Sequence of the target, an HPt domain-containing protein from Campylobacterales: MLSNNFIGFDETKEYLPKDFDEFNSIIRLRQLFLSLSNNILKCTCNFTKYEQVKFAKHSLKGAFSNKILNLMPFSFIKTTKKQNINNFKLCVNSTKIINNYLNPNKKNLIFISNKNLLPVAKLISHCFVNNKMQLLIDKHLLFHEFVLKKIKKLHRDKTVIDLGDSICIKSEDFVGLKIYTSWKDIEVKKPNIKDELEDAIKSIKKGEYFQIYLAYPKNSEFTKQIPVFVDELKNKEYQIKAIPYSFRSIIKK

Sequence of the starting design, a 64-residue minibinder: SELIELFNNAESPKDFILVVILALLTGDKDFFSYFFNDDDEEDRKDGAYREIERDFRRFRRRRR

Predicted complex (target, then binder):
Amino acid sequence: MLSNNFIGFDETKEYLPKDFDEFNSIIRLRQLFLSLSNNILKCTCNFTKYEQVKFAKHSLKGAFSNKILNLMPFSFIKTTKKQNINNFKLCVNSTKIINNYLNPNKKNLIFISNKNLLPVAKLISHCFVNNKMQLLIDKHLLFHEFVLKKIKKLHRDKTVIDLGDSICIKSEDFVGLKIYTSWKDIEVKKPNIKDELEDAIKSIKKGEYFQIYLAYPKNSEFTKQIPVFVDELKNKEYQIKAIPYSFRSIIKK
Amino acid sequence: SELIELFNNAESPKDFILVVILALLTGDKDFFSYFFNDDDEEDRKDGAYREIERDFRRFRRRRR
Repeated sequence: MLSNNFIGFDETKEYLPKDFDEFNSIIRLRQLFLSLSNNILKCTCNFTKYEQVKFAKHSLKGAFSNKILNLMPFSFIKTTKKQNINNFKLCVNSTKIINNYLNPNKKNLIFISNKNLLPVAKLISHCFVNNKMQLLIDKHLLFHEFVLKKIKKLHRDKTVIDLGDSICIKSEDFVGLKIYTSWKDIEVKKPNIKDELEDAIKSIKKGEYFQIYLAYPKNSEFTKQIPVFVDELKNKEYQIKAIPYSFRSIIKK
Repeated sequence: SELIELFNNAESPKDFILVVILALLTGDKDFFSYFFNDDDEEDRKDGAYREIERDFRRFRRRRR
């Protein structure tokens, strides 16, 4: 069962967070989704322009989905010689996944492991679940990537390292600032920060970081940083803050 | 591009997903760049940016 931790689309519905409720245009919501998911979705495929998918444009009331499916890059196999085996492997696996979707009742490949798949083929395998099409992304991953990209853009004079579970910002004069991210609705009266705070306390006790941010999306109640004081750490020099990050910068006016 | 037109004309979530999949399979950088909006001055006014800059200035003074 998909939890509220996933955002995106299935064949019939949009699963978008309440942070997007003010938009009443599906095109805008799709644009915002692409803006947030850009780095996760983007893949570099070394295809020539002759290997690009071809299709005939027709009215939207035609079989638009069937035209796109018929244009899927199975034809890349025919135009790709031995020099690009990875592109061949990508096209074959992607075609097998799409063919399972088109022919759900036939005996077919039972499961294509994500092991050794290129990123696009791996993404396509996640887009076709139980013979239904979906594009759903873990919102925690989206928020982490959003914060990471924003920090890299705004703090170009500093070294930014993606540690996976956190982000580190360094300079020559400063050991480091560590940031934990989570997509949560923070309540200012009783902030639900326990899980991220536990990670921060462990990191401070190890002695490599004493300045830690807990980053969460900005909301109507959580608009300013909140200093966090931990009695367990009262004899150490440290600083922990819950910091709001706004999505407004990716919204074109 | 043809993909942007398909995006604009996609009526259902299914058709939107298919346009995205097609863009990924063809490696169409222009499609994804068209929707990427990362040049807004609004980011510099963000409280988080200012807070990080303030802390780096403060710790520089206290790095002994």

The site had two main regions. In one, helix 2 of the binder lay against hydrophobic target residues, including Phe9, Leu34, Leu41, Leu123 and Leu135. In the other, helices 4 and 5 met a lysine-rich target surface around Lys150, Lys153, Tyr213 and Lys241. All structures and binding effects described here were predicted by computation, not measured. Each mutant was made from, and compared with, the current lead, initially the starting design.

The first mutant combined A10S and R44D, and predicted affinity fell. Ser10, in a binder loop, kept the backbone hydrogen bond that alanine had made to target Arg30, but nearby binder Ser12 lost its own. In helix 4, Arg44 had only grazed target Leu154, and aspartate found no lasting partner. A disturbed loop may have contributed, although the two substitutions were not separated.

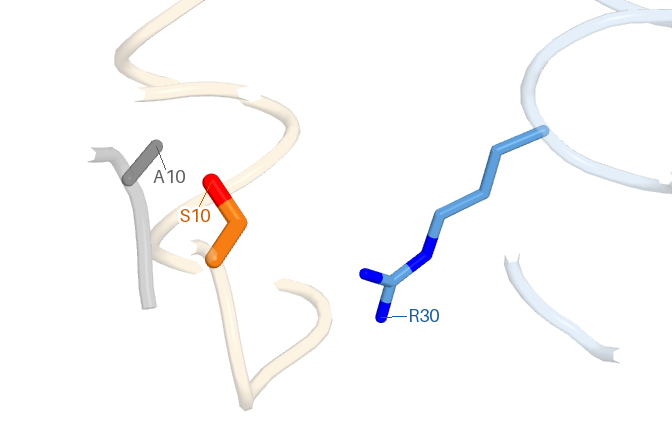
A10S beside target Arg30, with the old side chain in gray, the new one in orange and the target in blue. Each close-up shows one of several predicted models, with close polar atoms joined by dashes; some don't hold up in repeat predictions, and the text doesn't count them.

D43N was predicted to be neutral. Asp43 in helix 4 had formed salt bridges with target Lys150 and Lys153 and a hydrogen bond to Ser249. The uncharged asparagine retained only the packing against target Leu154. Salt bridges near solvent often repay little more than the cost of shedding water, which may explain the tolerance.

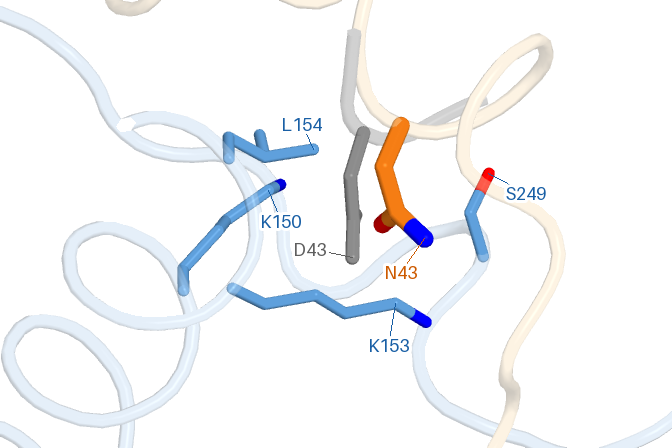
D43N with target Lys150, Lys153, Leu154 and Ser249.

Together, L25Q and D55Y left predicted affinity about the same. In helix 2, Gln25 still touched target Val120 but exchanged Met72 for Phe55. In helix 5, Asp55 had bonded to target Tyr213 and Lys241; tyrosine instead hydrogen-bonded to the backbone of Val175 and Gly176 and rested against Leu177 and Gln211. Gains and losses may have balanced.

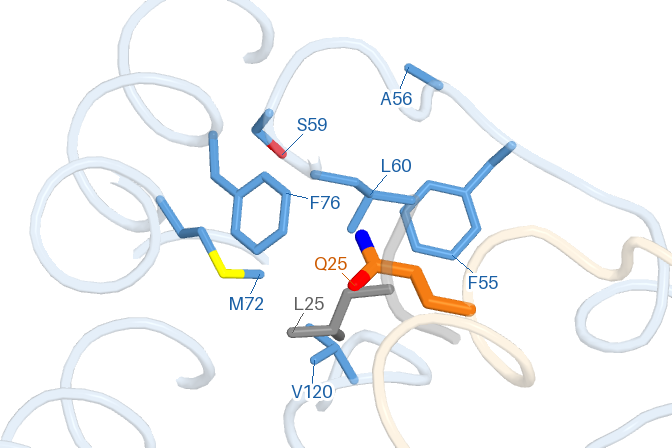
L25Q among target residues including Phe55, Met72 and Val120.

The calculation was indifferent to A48P. Proline touched target Ile243 and Tyr245 just as alanine had. The position lay at the beginning of binder helix 5, where proline is generally easier to accommodate than in mid-helix.

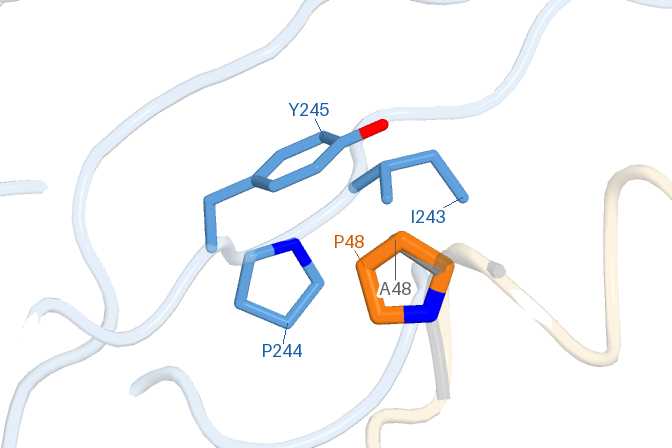
A48P against target Ile243, Pro244 and Tyr245.

With A10W and D15M, predicted affinity decreased sharply. The binder could no longer be placed reliably on the target, so no new contacts could be assigned. Binder Ala10 had hydrogen-bonded through its backbone to target Arg30, whereas Asp15 in helix 2 had lacked a stable partner. A bulky tryptophan might have crowded the loop, but an effect of the methionine could not be excluded.

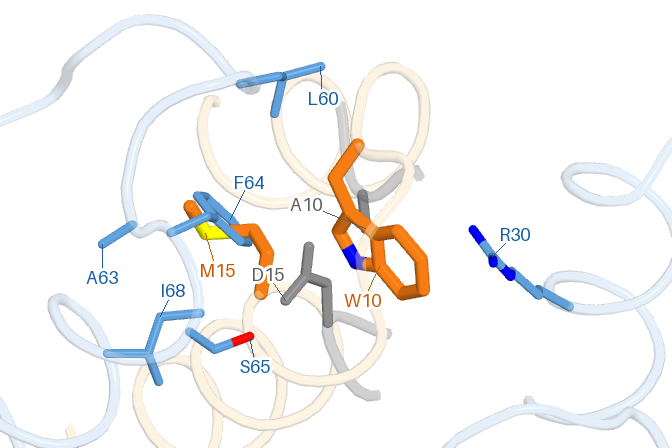
A10W and D15M superimposed on the earlier design's pose, near target Arg30, Leu60, Phe64 and Ile68.

The pair E51L and D55I was disfavored by the calculation. Both acidic residues of helix 5 had formed salt bridges with target Lys241 and hydrogen bonds with Tyr213. Neither hydrophobic replacement held a contact, and the binder shifted on the target. Since the mutant containing D55Y had been tolerated, the likelier problem was the loss of Glu51, or of both acids with nothing to compensate.

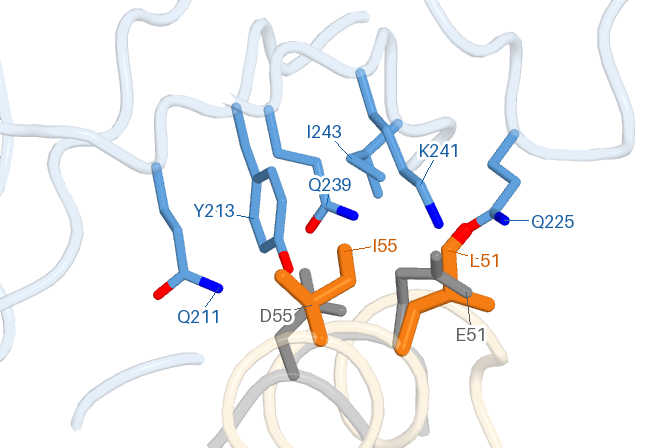
E51L and D55I near target Gln211, Tyr213, Lys241 and Ile243.

Predicted affinity rose with L24I, and this mutant became the current lead. Like leucine, the isoleucine in helix 2 packed against target Leu41 and Leu123. The differences lay elsewhere: binder Phe32 reached target Leu41 and binder Asn37 hydrogen-bonded to the backbone of target Ile250, while some other packing was lost. Branching closer to the backbone may have adjusted the fit, although the residue's own contacts did not explain the gain.

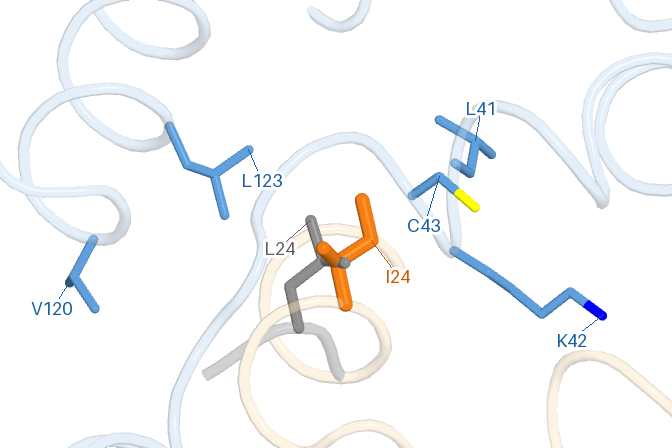
L24I with target Leu41, Val120 and Leu123.

Adding P13N and D40E increased predicted affinity again. Pro13, at the start of helix 2, had simply rested against target Glu11. Asparagine kept that contact and added hydrogen bonds to target Glu14, Arg30 and the backbone of Asp10; its amide, both donor and acceptor, suited such mixed partners. In helix 4, Asp40 had paired with target Lys153, whereas the longer glutamate lay along Lys153 and Leu154 and formed a salt bridge with Arg156. Either substitution, or both, could have been responsible, and both joined L24I in the current lead.

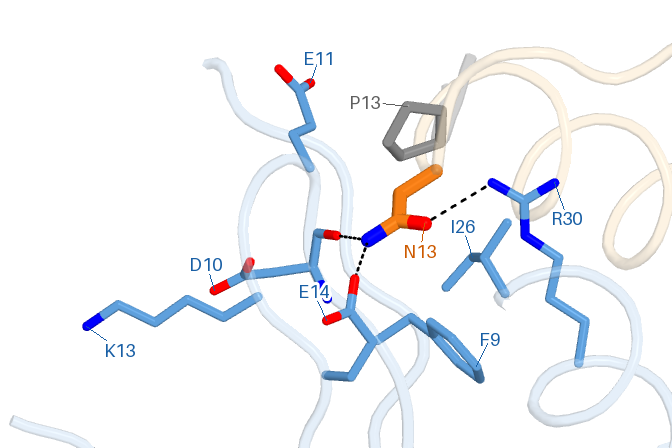
P13N with target Asp10, Glu11, Glu14 and Arg30.

I52L made no appreciable difference to predicted affinity. In helix 5, leucine preserved the contacts with target His155, Ile169 and Tyr213 and traded Leu177 for Lys158. This patch apparently accepted either branching pattern, and the current lead kept isoleucine.

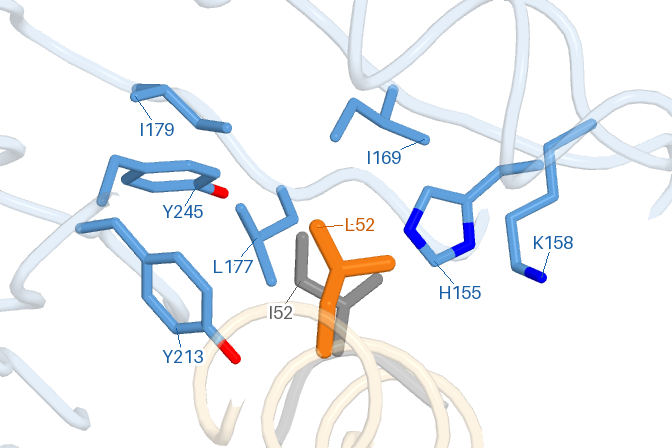
I52L among target His155, Lys158, Ile169, Leu177 and Tyr213.

F59R was also predicted to be neutral. Phe59, late in helix 5, had packed against target Val175, Phe210 and Gln211. Arginine leaned on target Phe174 and hydrogen-bonded to Gln211, so its long chain and polar tip may have made up for the missing ring.

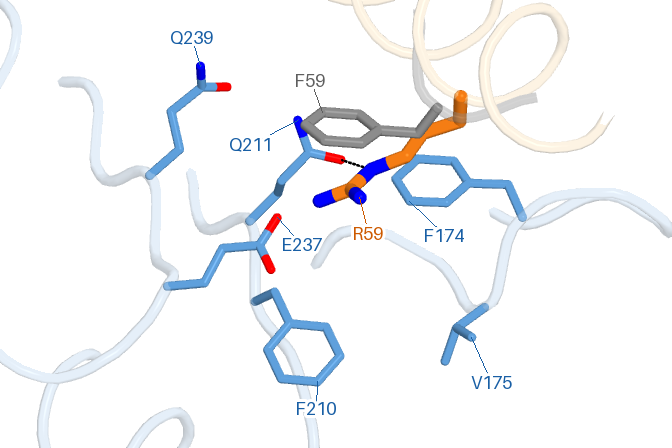
F59R near target Phe174, Val175, Phe210 and Gln211.

After R60G, predicted affinity was essentially unchanged. Arg60, in the binder's terminal loop, had formed a salt bridge with target Asp173, and glycine made no persistent contact. An ion pair so near the end of the chain probably contributed little.

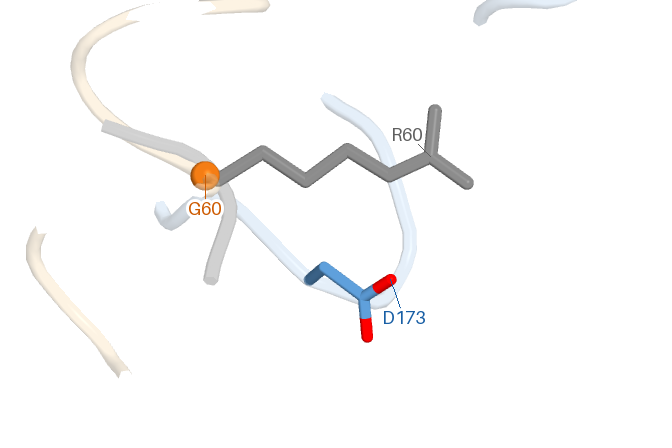
R60G opposite target Asp173.

The combination of I17K and D46S was predicted to be strongly deleterious, and it yielded no dependable model of the complex. Ile17 in helix 2 had nestled among target Phe9, Asp10, Met133, Gln134 and Leu135. Asp46, in the loop before helix 5, had formed salt bridges with target Lys150 and Lys218 and a hydrogen bond to the backbone of Ser246. Burying lysine in a largely nonpolar site was a plausible cause, but the loss of the aspartate could also have mattered.

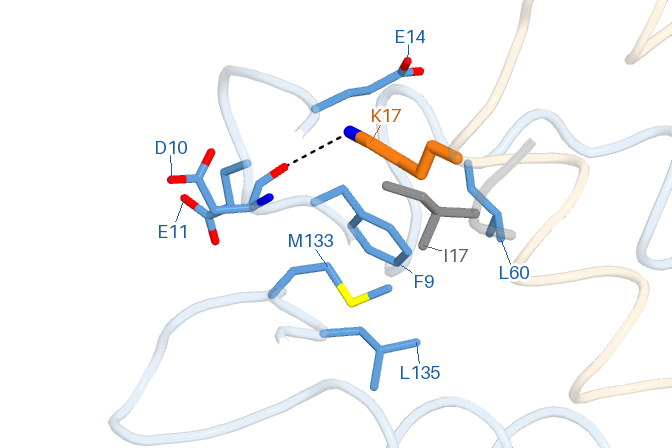
I17K surrounded by target Phe9, Asp10, Met133 and Leu135.

A mutant carrying F36Y and F56L was neither favored nor disfavored by the calculation. Tyr36, in a binder loop, retained phenylalanine's packing against target Asn38 and Lys149 and added a hydrogen bond to Lys149. In helix 5, Phe56 had spanned target Lys158, Ile169, Lys170, Ser171 and Leu177, but the smaller leucine reached only Lys158. This mutant alone could not distinguish two negligible effects from two that cancelled.

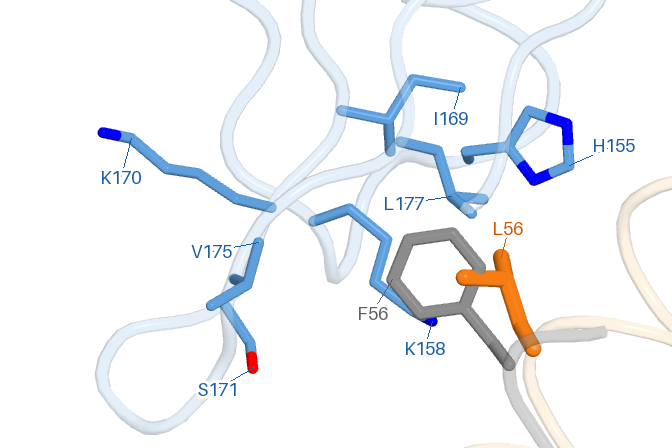
F56L with target Lys158, Ile169, Lys170, Ser171 and Leu177.

On its own, F36Y left predicted affinity about level. The ring again lay against target Asn38 and Lys149, this time with a hydrogen bond to Lys153. Because the hydroxyl brought no evident benefit, the accompanying F56L had probably cost little in the preceding mutant.

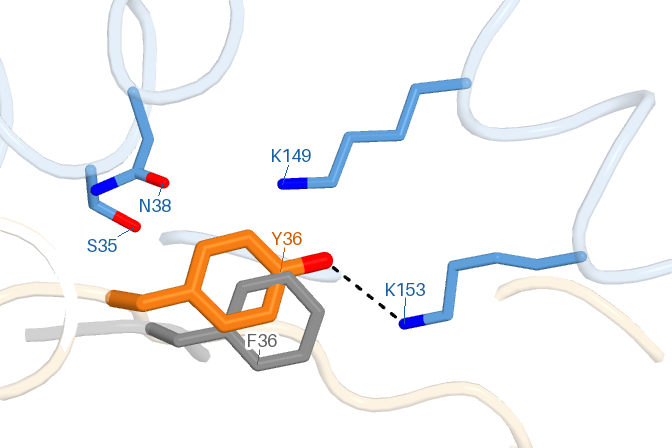
F36Y beside target Ser35, Asn38, Lys149 and Lys153.

L22R had a neutral predicted effect. Leu22 in helix 2 had packed against target Phe55, whereas arginine merely brushed Ser59. The position presumably lay near enough to the rim of the interface for a charge to remain in water.

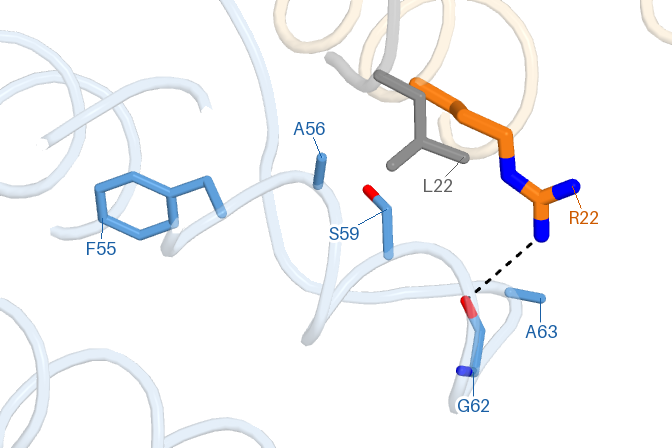
L22R near target Phe55, Ala56 and Ser59.

The best design therefore carried P13N, L24I and D40E. Its predicted affinity was much higher than that of the starting design, and its interface was modelled with confidence.

Final sequence: SELIELFNNAESNKDFILVVILAILTGDKDFFSYFFNDDEEEDRKDGAYREIERDFRRFRRRRR

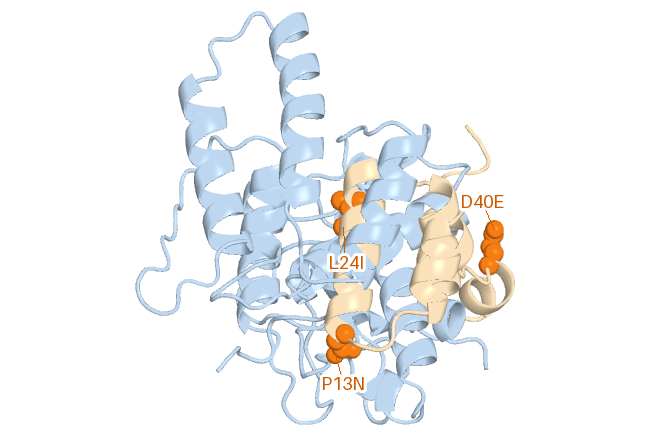
The final complex, with the target in pale blue, the binder in pale orange and the side chains that differ from the start as orange spheres.

For this target, the predictions favored a hydrophobic face on binder helix 2, with Phe16, Ile17, Val20, Ile21 and Ile24 covering target Phe9, Leu34, Leu41, Leu123 and Leu135. Isoleucine was preferred to leucine at position 24. Around that face, they favored Asn13 and Glu40 as a pair, the amide bonding near target Arg30 and the longer acid reaching Arg156. They also favored keeping the acids at binder positions 51 and 55, opposite target Tyr213 and Lys241, over making both aliphatic.

The combinations to avoid were a charge at binder position 17 with loss of Asp46, tryptophan at 10 with methionine at 15, and, less severely, serine at 10 with aspartate at 44. Binder positions 22, 36, 43, 48, 52, 59 and 60 each tolerated the replacement tried, so a contact gained or lost in a model did not necessarily change predicted affinity.